# A minibinder against a Symmachiella PilZ domain-containing protein

The binder covers a surface of the Symmachiella PilZ domain-containing protein made of several strands, their connecting loops and two helices, one near each end of the chain. It has 69 residues and three helices. All complexes here are models, and the binding outcomes drawn from them are predictions rather than measurements.

Target sequence: MVIANSQDQKIELQNYLQRLTDATDPQPANIVELRIEERLSRTLPTLVAPWGENGPAIDQAMFVVTKNLSATGVSLISQTGIETENLLMVLLNQSEFRFLKGLVRYRRPIDGGFVQVGVELERIVDPCEFPKLLQLAKLIARLNRS

Starting binder: SVEDLIKIAENIGPKLNVKQIEDVIKKYYKKIKKGEATPEGIEIYLIAESQKKNYDIIKKLLKKLKKEL

Computed backbone of the complex, before any changes:
Amino acid sequence: MVIANSQDQKIELQNYLQRLTDATDPQPANIVELRIEERLSRTLPTLVAPWGENGPAIDQAMFVVTKNLSATGVSLISQTGIETENLLMVLLNQSEFRFLKGLVRYRRPIDGGFVQVGVELERIVDPCEFPKLLQLAKLIARLNRS
Amino acid sequence: SVEDLIKIAENIGPKLNVKQIEDVIKKYYKKIKKGEATPEGIEIYLIAESQKKNYDIIKKLLKKLKKEL
Repeated sequence: MVIANSQDQKIELQNYLQRLTDATDPQPANIVELRIEERLSRTLPTLVAPWGENGPAIDQAMFVVTKNLSATGVSLISQTGIETENLLMVLLNQSEFRFLKGLVRYRRPIDGGFVQVGVELERIVDPCEFPKLLQLAKLIARLNRS
Repeated sequence: SVEDLIKIAENIGPKLNVKQIEDVIKKYYKKIKKGEATPEGIEIYLIAESQKKNYDIIKKLLKKLKKEL
């Protein structure tokens, strides 16, 4: 799918995030009411890679998990700091996925050796723009078929 | 090609320190059982548990990926 302008790209991104938010129930403020299983069903394994001058550096990709999803952004939990300002992200859920370009807005250390990383989502990325990204898209699609 | 996919998969291994995650689970679960956990401590416990579960999910995905080759 080709997105022609920045307003269309923002609309498509917001629609994707809304579908993900609808697939996970709103999180209650009272932790006593949560079961670990229900909490874990709302987190997504996520692939991230630095976005360099020549596009996403897939050879430097690593797995993290989401903590929060919103209409404008994603917070991630990592054990290592994510040191770059620009990221490629892939939220691994269900049978649909999108490649996202994001901007790191903050990094907050959490006790226990974790880092919360706040990411503002900029746009959906067409994987055909980068050969290694297209190869990754094919790999993820095969994994999702099972 | 399939070989290119293998190279990509081999470069995307998990970078998680599972021992550290398990130590956090143990520390904060102990506080919860004693009734000494703060709301922040309960949140840290749930973060660590989610990391452990997702580590297991990631391991299964990588194993499945290697079988595709």

Each round modifies the current lead, initially the starting binder, and is compared with it. Target residues are labelled as such; all others are the binder's.

## The two ends of the binder and its first loop

Round 1 combines L5K and L16R. L5, in helix 1, packs against target Q135 and L139, while L16, in the following loop, touches target Q79. Under this pair, predicted affinity falls sharply. The model finds no reliable placement for the binder. Charge may be unwelcome at either hydrophobic position, but the effects cannot be separated.

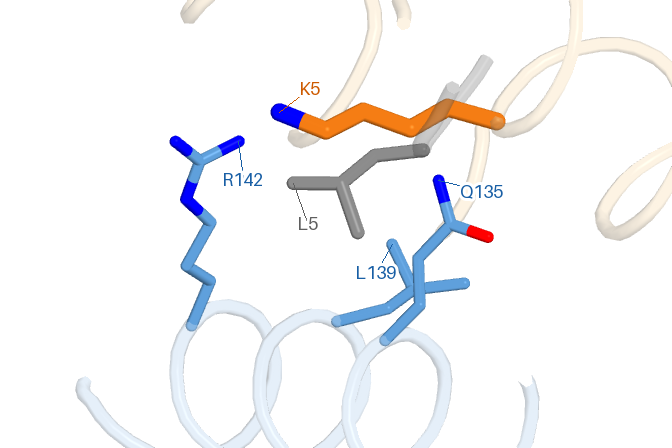
L5K near target Q135, L139 and R142, with the old side chain gray, the new one orange and target residues blue. Here and below, any dashes link polar atoms that lie close in one sampled model; the discussion ignores those that don't recur across predictions.

Round 2 tests K64Y in helix 3, where the lysine hydrogen-bonds to target S146 and the backbone of target L143. Its predicted effect is to strengthen binding, and the variant becomes the current lead. Y64 has no persistent target contact, so any benefit is probably indirect. I8 and A9 now reach target L139 and I12 reaches target A61, although other contacts disappear, including that of L16 with target Q79.

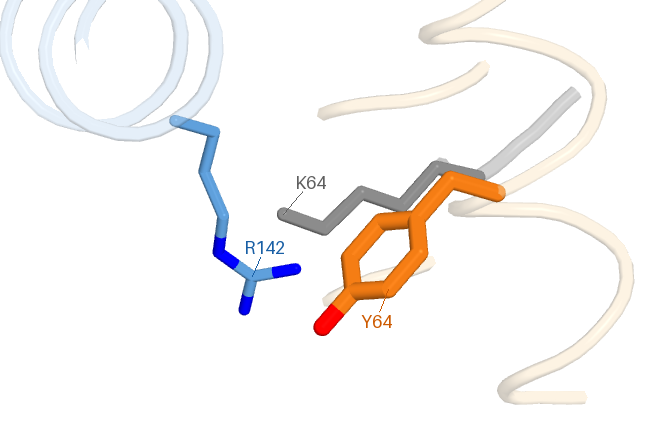
K64Y near target R142, with the old binder laid onto the new pose.

Round 3 makes N17D in the loop, where N17 forms a backbone hydrogen bond with target Q79. The substitution appears neutral for predicted binding and is not kept. D17 makes the same bond, as expected of an interaction that uses the main chain.

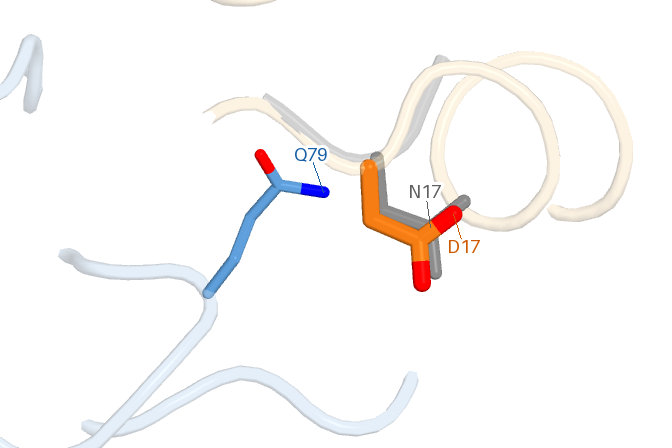
N17D beside target Q79.

Round 4 introduces L46E in helix 3, replacing a leucine that rests on target I36, R39 and L40. Afterwards, predicted affinity is about level with the current lead, which stays. E46 only grazes target T43, suggesting that the leucine's packing contributes little.

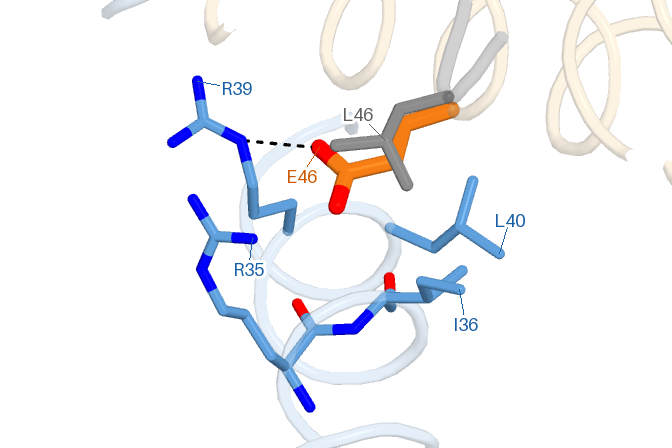
L46E with target R35, I36, R39 and L40.

Round 5 pairs K15N with L65F. K15, in helix 1, lies against target Q60 and M62 and hydrogen-bonds to the backbone of target D59; L65, in helix 3, brushes target L139 and R142. The resulting complex is predicted to be far less stable. N15 retains only marginal contacts, F65 packs on target L139, and I8 and A9 lose that residue. Either the shorter asparagine or the bulkier ring could be unsettling helix 1.

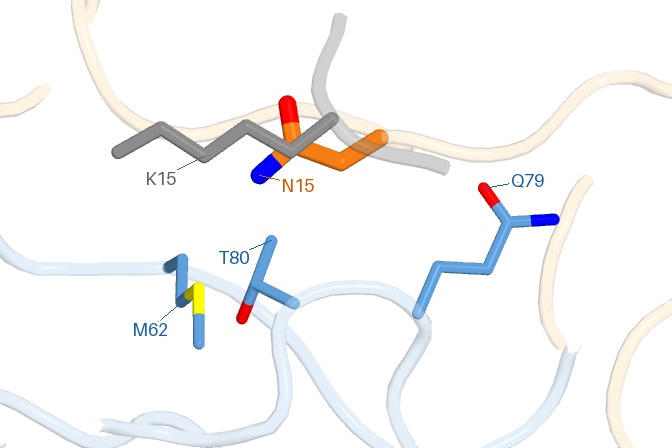
K15N near target M62, Q79 and T80, with the old binder laid onto the new pose.

Round 6 combines I44R and Y64I in helix 3. I44 sits against target I110, D111 and F114, whereas Y64 has no lasting contact. Under these substitutions, computed affinity drops steeply. No dependable pose emerges. A long, charged arginine plausibly fits poorly against the isoleucine and phenylalanine, though Y64I may contribute.

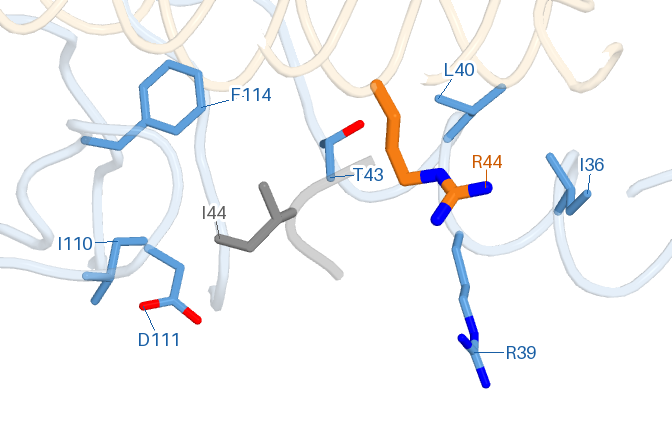
I44R near target I110, D111 and F114, with the variant laid onto the earlier pose.

Round 7 tests L65E alone, at the leucine that lightly touches target L139 and R142. Its predicted effect is to weaken binding. E65 makes no stable contact, and the salt bridge from E68 to target R142 disappears. The leucine may help seat this end of helix 3 despite its slight direct contact.

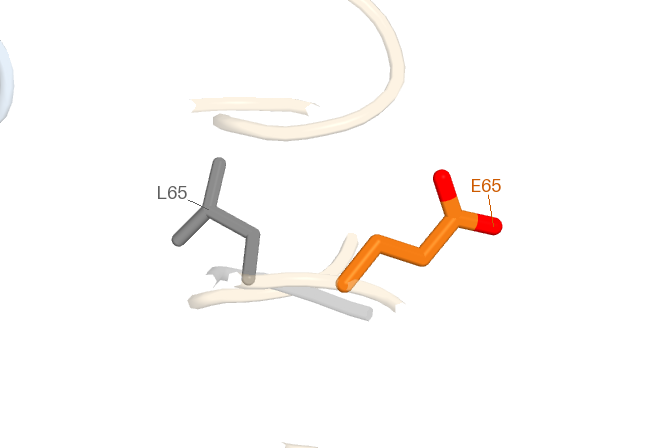
L65E, with the old binder laid onto the new pose and no target residue close enough to draw.

## The target's C-terminal helix and the strand at F63

Round 8 makes I8L in helix 1 and I57L in helix 3. I8 packs against target Q135 and L139, and I57 just reaches target L143. The pair is a predicted gain for binding, and both enter the current lead. L8 contacts target I58, L136 and L139, while L57 settles onto target L143. Leucine branches farther from the backbone than isoleucine and may fit these hydrophobic surfaces better, but neither substitution can be credited individually.

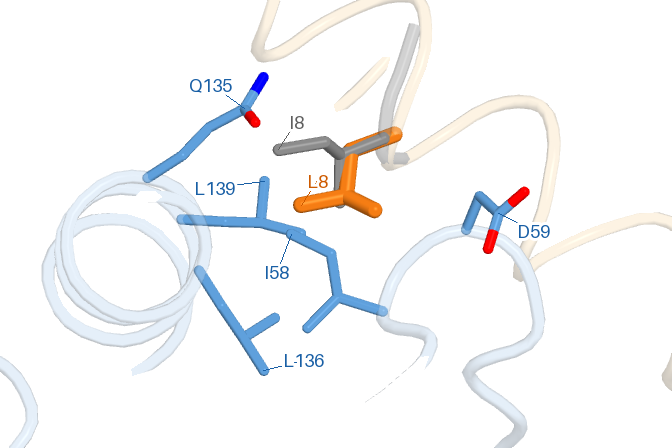
I8L among target I58, D59, Q135, L136 and L139.

Round 9 introduces L16F, at a loop leucine that now lies on target F63. After this substitution, the binder shows a large predicted gain in affinity and becomes the current lead. F16 keeps the same partner, probably packing more fully ring against ring. N11 also gains a hydrogen bond to the backbone of target D59, Q20 reaches target F114, and I47 reaches target V65.

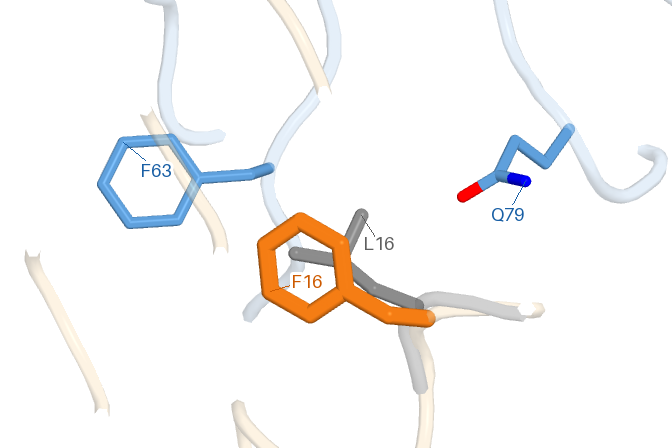
L16F with target F63 and Q79.

## Helix 3 near target L40 and K67

Round 10 combines L46Y and S50A. L46 covers target I36, R39 and L40, while S50 skims target L40, T43 and V65. The modelled complex is about equally stable, and neither substitution is kept. Y46 contacts target Q27 and P28 instead, and A50 remains marginal, consistent with a permissive edge of the interface.

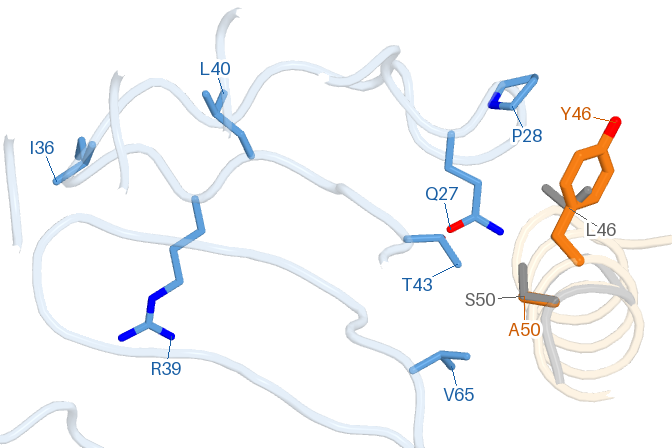
L46Y and S50A with target Q27, P28, I36, R39, L40, T43 and V65.

Round 11 tests E43Q, at a glutamate that packs against target K67 and forms a salt bridge with it. Predicted affinity barely moves, and the current lead stands. Q43 preserves the packing without the charge, so the salt bridge seems dispensable.

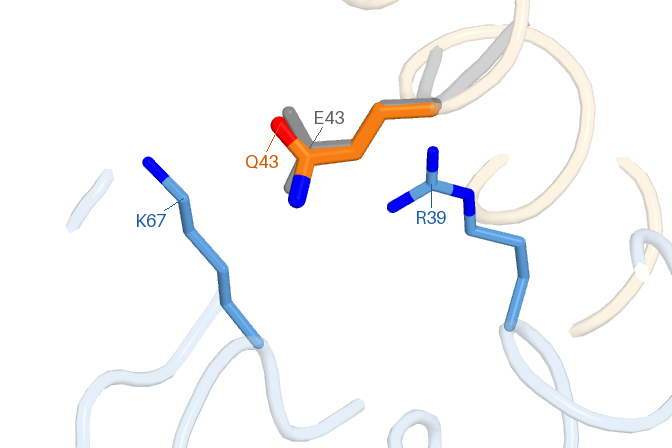
E43Q beside target R39 and K67.

Round 12 pairs N11Y with E43W. N11, in helix 1, hydrogen-bonds to the backbone of target D59, and E43 pairs with target K67. Together they are predicted to weaken binding greatly. Y11 keeps the hydrogen bond, W43 packs on target R39 and K67, and E40 comes close to the like-charged target D111. Repulsion or added bulk could be responsible; the contacts give no clear answer.

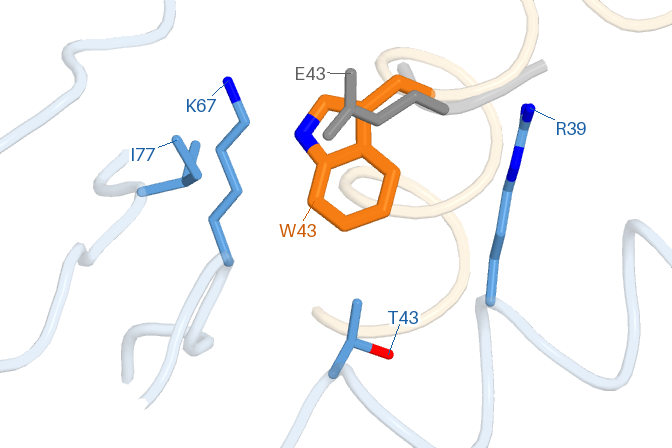
E43W with target R39, T43, K67 and I77.

Round 13 makes L46Y alone, again replacing the leucine on target I36, R39 and L40. The model rates it neutral for binding, and it is not adopted. Y46 now touches only target L40. With leucine, glutamate and tyrosine all comparable, this position appears to have little preference.

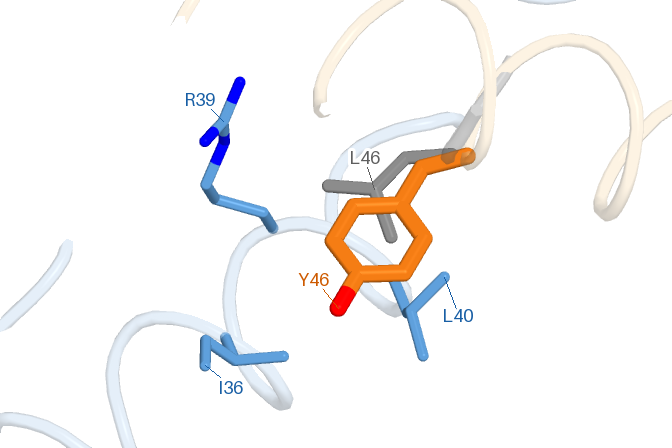
L46Y beside target I36, R39 and L40.

Round 14 introduces E49L, at a glutamate with no regular target contact. Predicted affinity afterwards roughly matches the current lead, which is retained. L49 packs on target L40, but I47 loses target V65 and A48 loses target F114, so gains and losses may cancel.

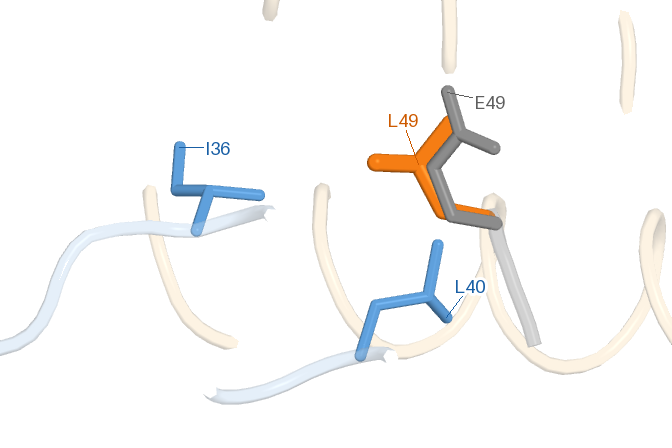
E49L near target I36 and L40.

## Contacts with the target's strands, loops and C-terminus

Round 15 combines K15L and L61M. K15 runs along target Q60, A61 and M62; L61, in helix 3, packs against target L139, R142 and L143. The complex is predicted to be much less stable. L15 retains only target M62 and M61 only target L143, and N11 loses its hydrogen bond. Reduced packing at either position could account for the result.

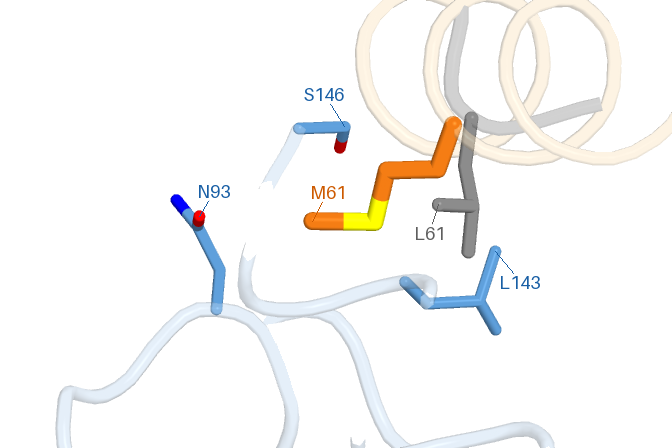
L61M near target N93, L143 and S146, with the old binder laid onto the new pose.

Round 16 tests Q20R in helix 2. Q20 hydrogen-bonds to target Q79 and the backbone of target G112 and G113, and packs on target F114. Under this substitution, predicted affinity falls sharply. R20 bonds only to the backbone of target Q79, and V24 loses target G112 and F114. Glutamine's compact amide, which both donates and accepts hydrogen bonds, probably suits this niche better than the longer arginine.

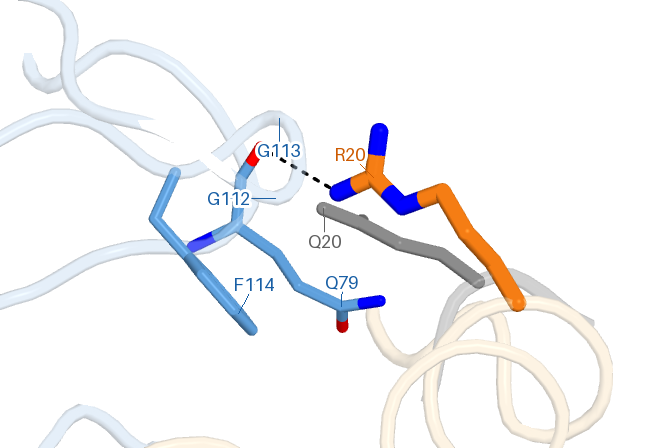
Q20R with target Q79, G112, G113 and F114.

Round 17 pairs E3K with Y64E. E3, in helix 1, has no consistent target contact, and Y64 now grazes target R142. They leave predicted binding essentially as it is and are not kept. K3 stays clear of the target and E64 merely brushes target S146. This hints that round 2 owed more to removing lysine than to adding tyrosine.

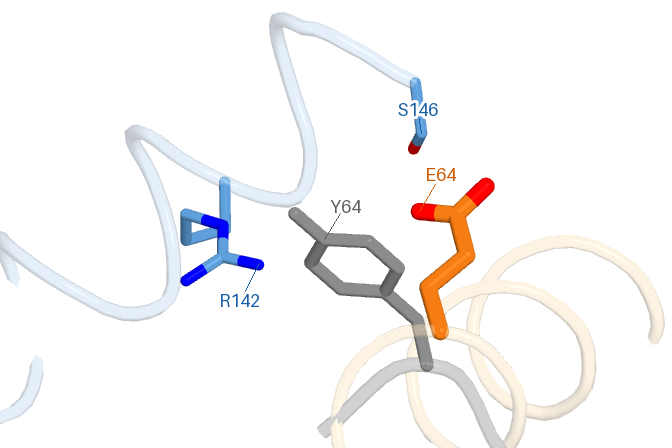
Y64E near target R142 and S146.

Round 18 combines I47A and L61F in helix 3. I47 packs against target V65, I77 and F114, and L61 against target L139, R142 and L143. The pair is a large predicted loss for binding. A47 no longer reaches target V65, while F61 trades target R142 for target F63. A cavity at 47 and crowding at 61 are both plausible, and neither is isolated.

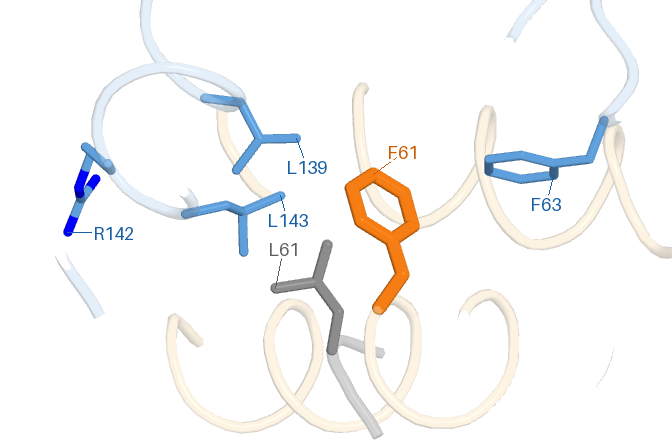
L61F among target F63, L139, R142 and L143.

Round 19 makes F16A, at the ring that rests on target F63. Afterwards, the binder shows a large loss in predicted affinity relative to the current lead. A16 has no sustained target contact, and neighbouring contacts from N11 and K15 are lost. The order of phenylalanine over leucine and alanine suggests that a large hydrophobic side chain anchors this loop.

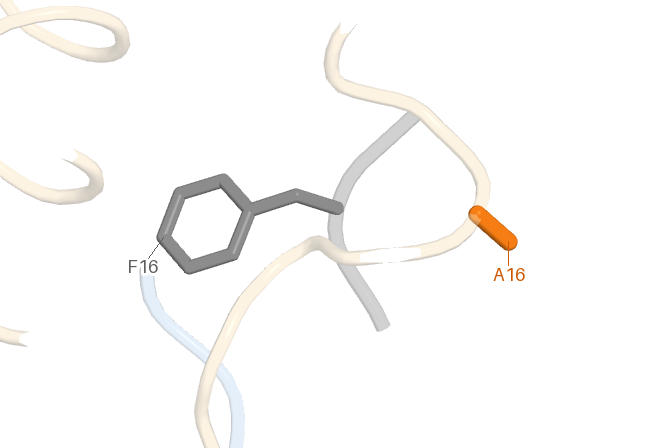
F16A, with the old binder laid onto the new pose and no target residue close enough to draw.

## What the target favors

The best design comes from round 9 and carries I8L, L16F, I57L and K64Y. It is predicted to bind far better than the starting binder, with a confidently modelled interface.

Final binder: SVEDLIKLAENIGPKFNVKQIEDVIKKYYKKIKKGEATPEGIEIYLIAESQKKNYDLIKKLLKYLKKEL

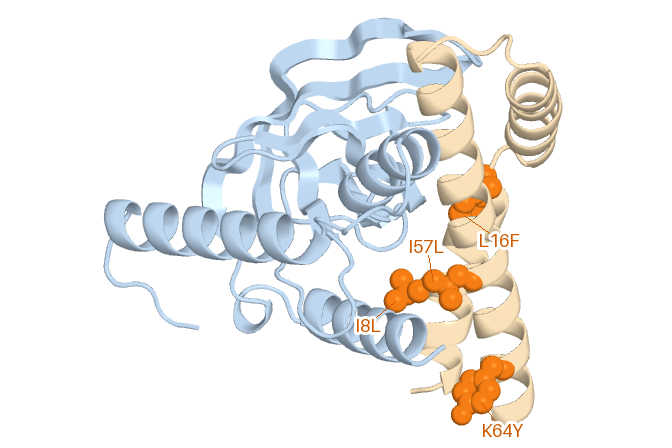
The final complex, with the target pale blue, the binder pale orange and side chains that differ from the start as orange spheres.

The predictions most clearly favor phenylalanine at binder position 16, against target F63, and glutamine at 20, bonding to target Q79, G112 and G113. They also favor leucines at 5, 8, 57 and 61 along the target's C-terminal helix, isoleucines at 44 and 47 against target F114, and K15 beside target Q60 to M62, although that evidence comes from paired substitutions.

Positions 17, 46 and 49 tolerate the alternatives tried, and 43 accepts glutamine, but none of these improves predicted binding. The models argue against alanine at 16, arginine at 20, lysine at 64 and glutamate at 65. More tentatively, they discourage charge at 5, 16 or 44, a smaller side chain at 47, replacing L61, and bulky rings placed together at 11 and 43.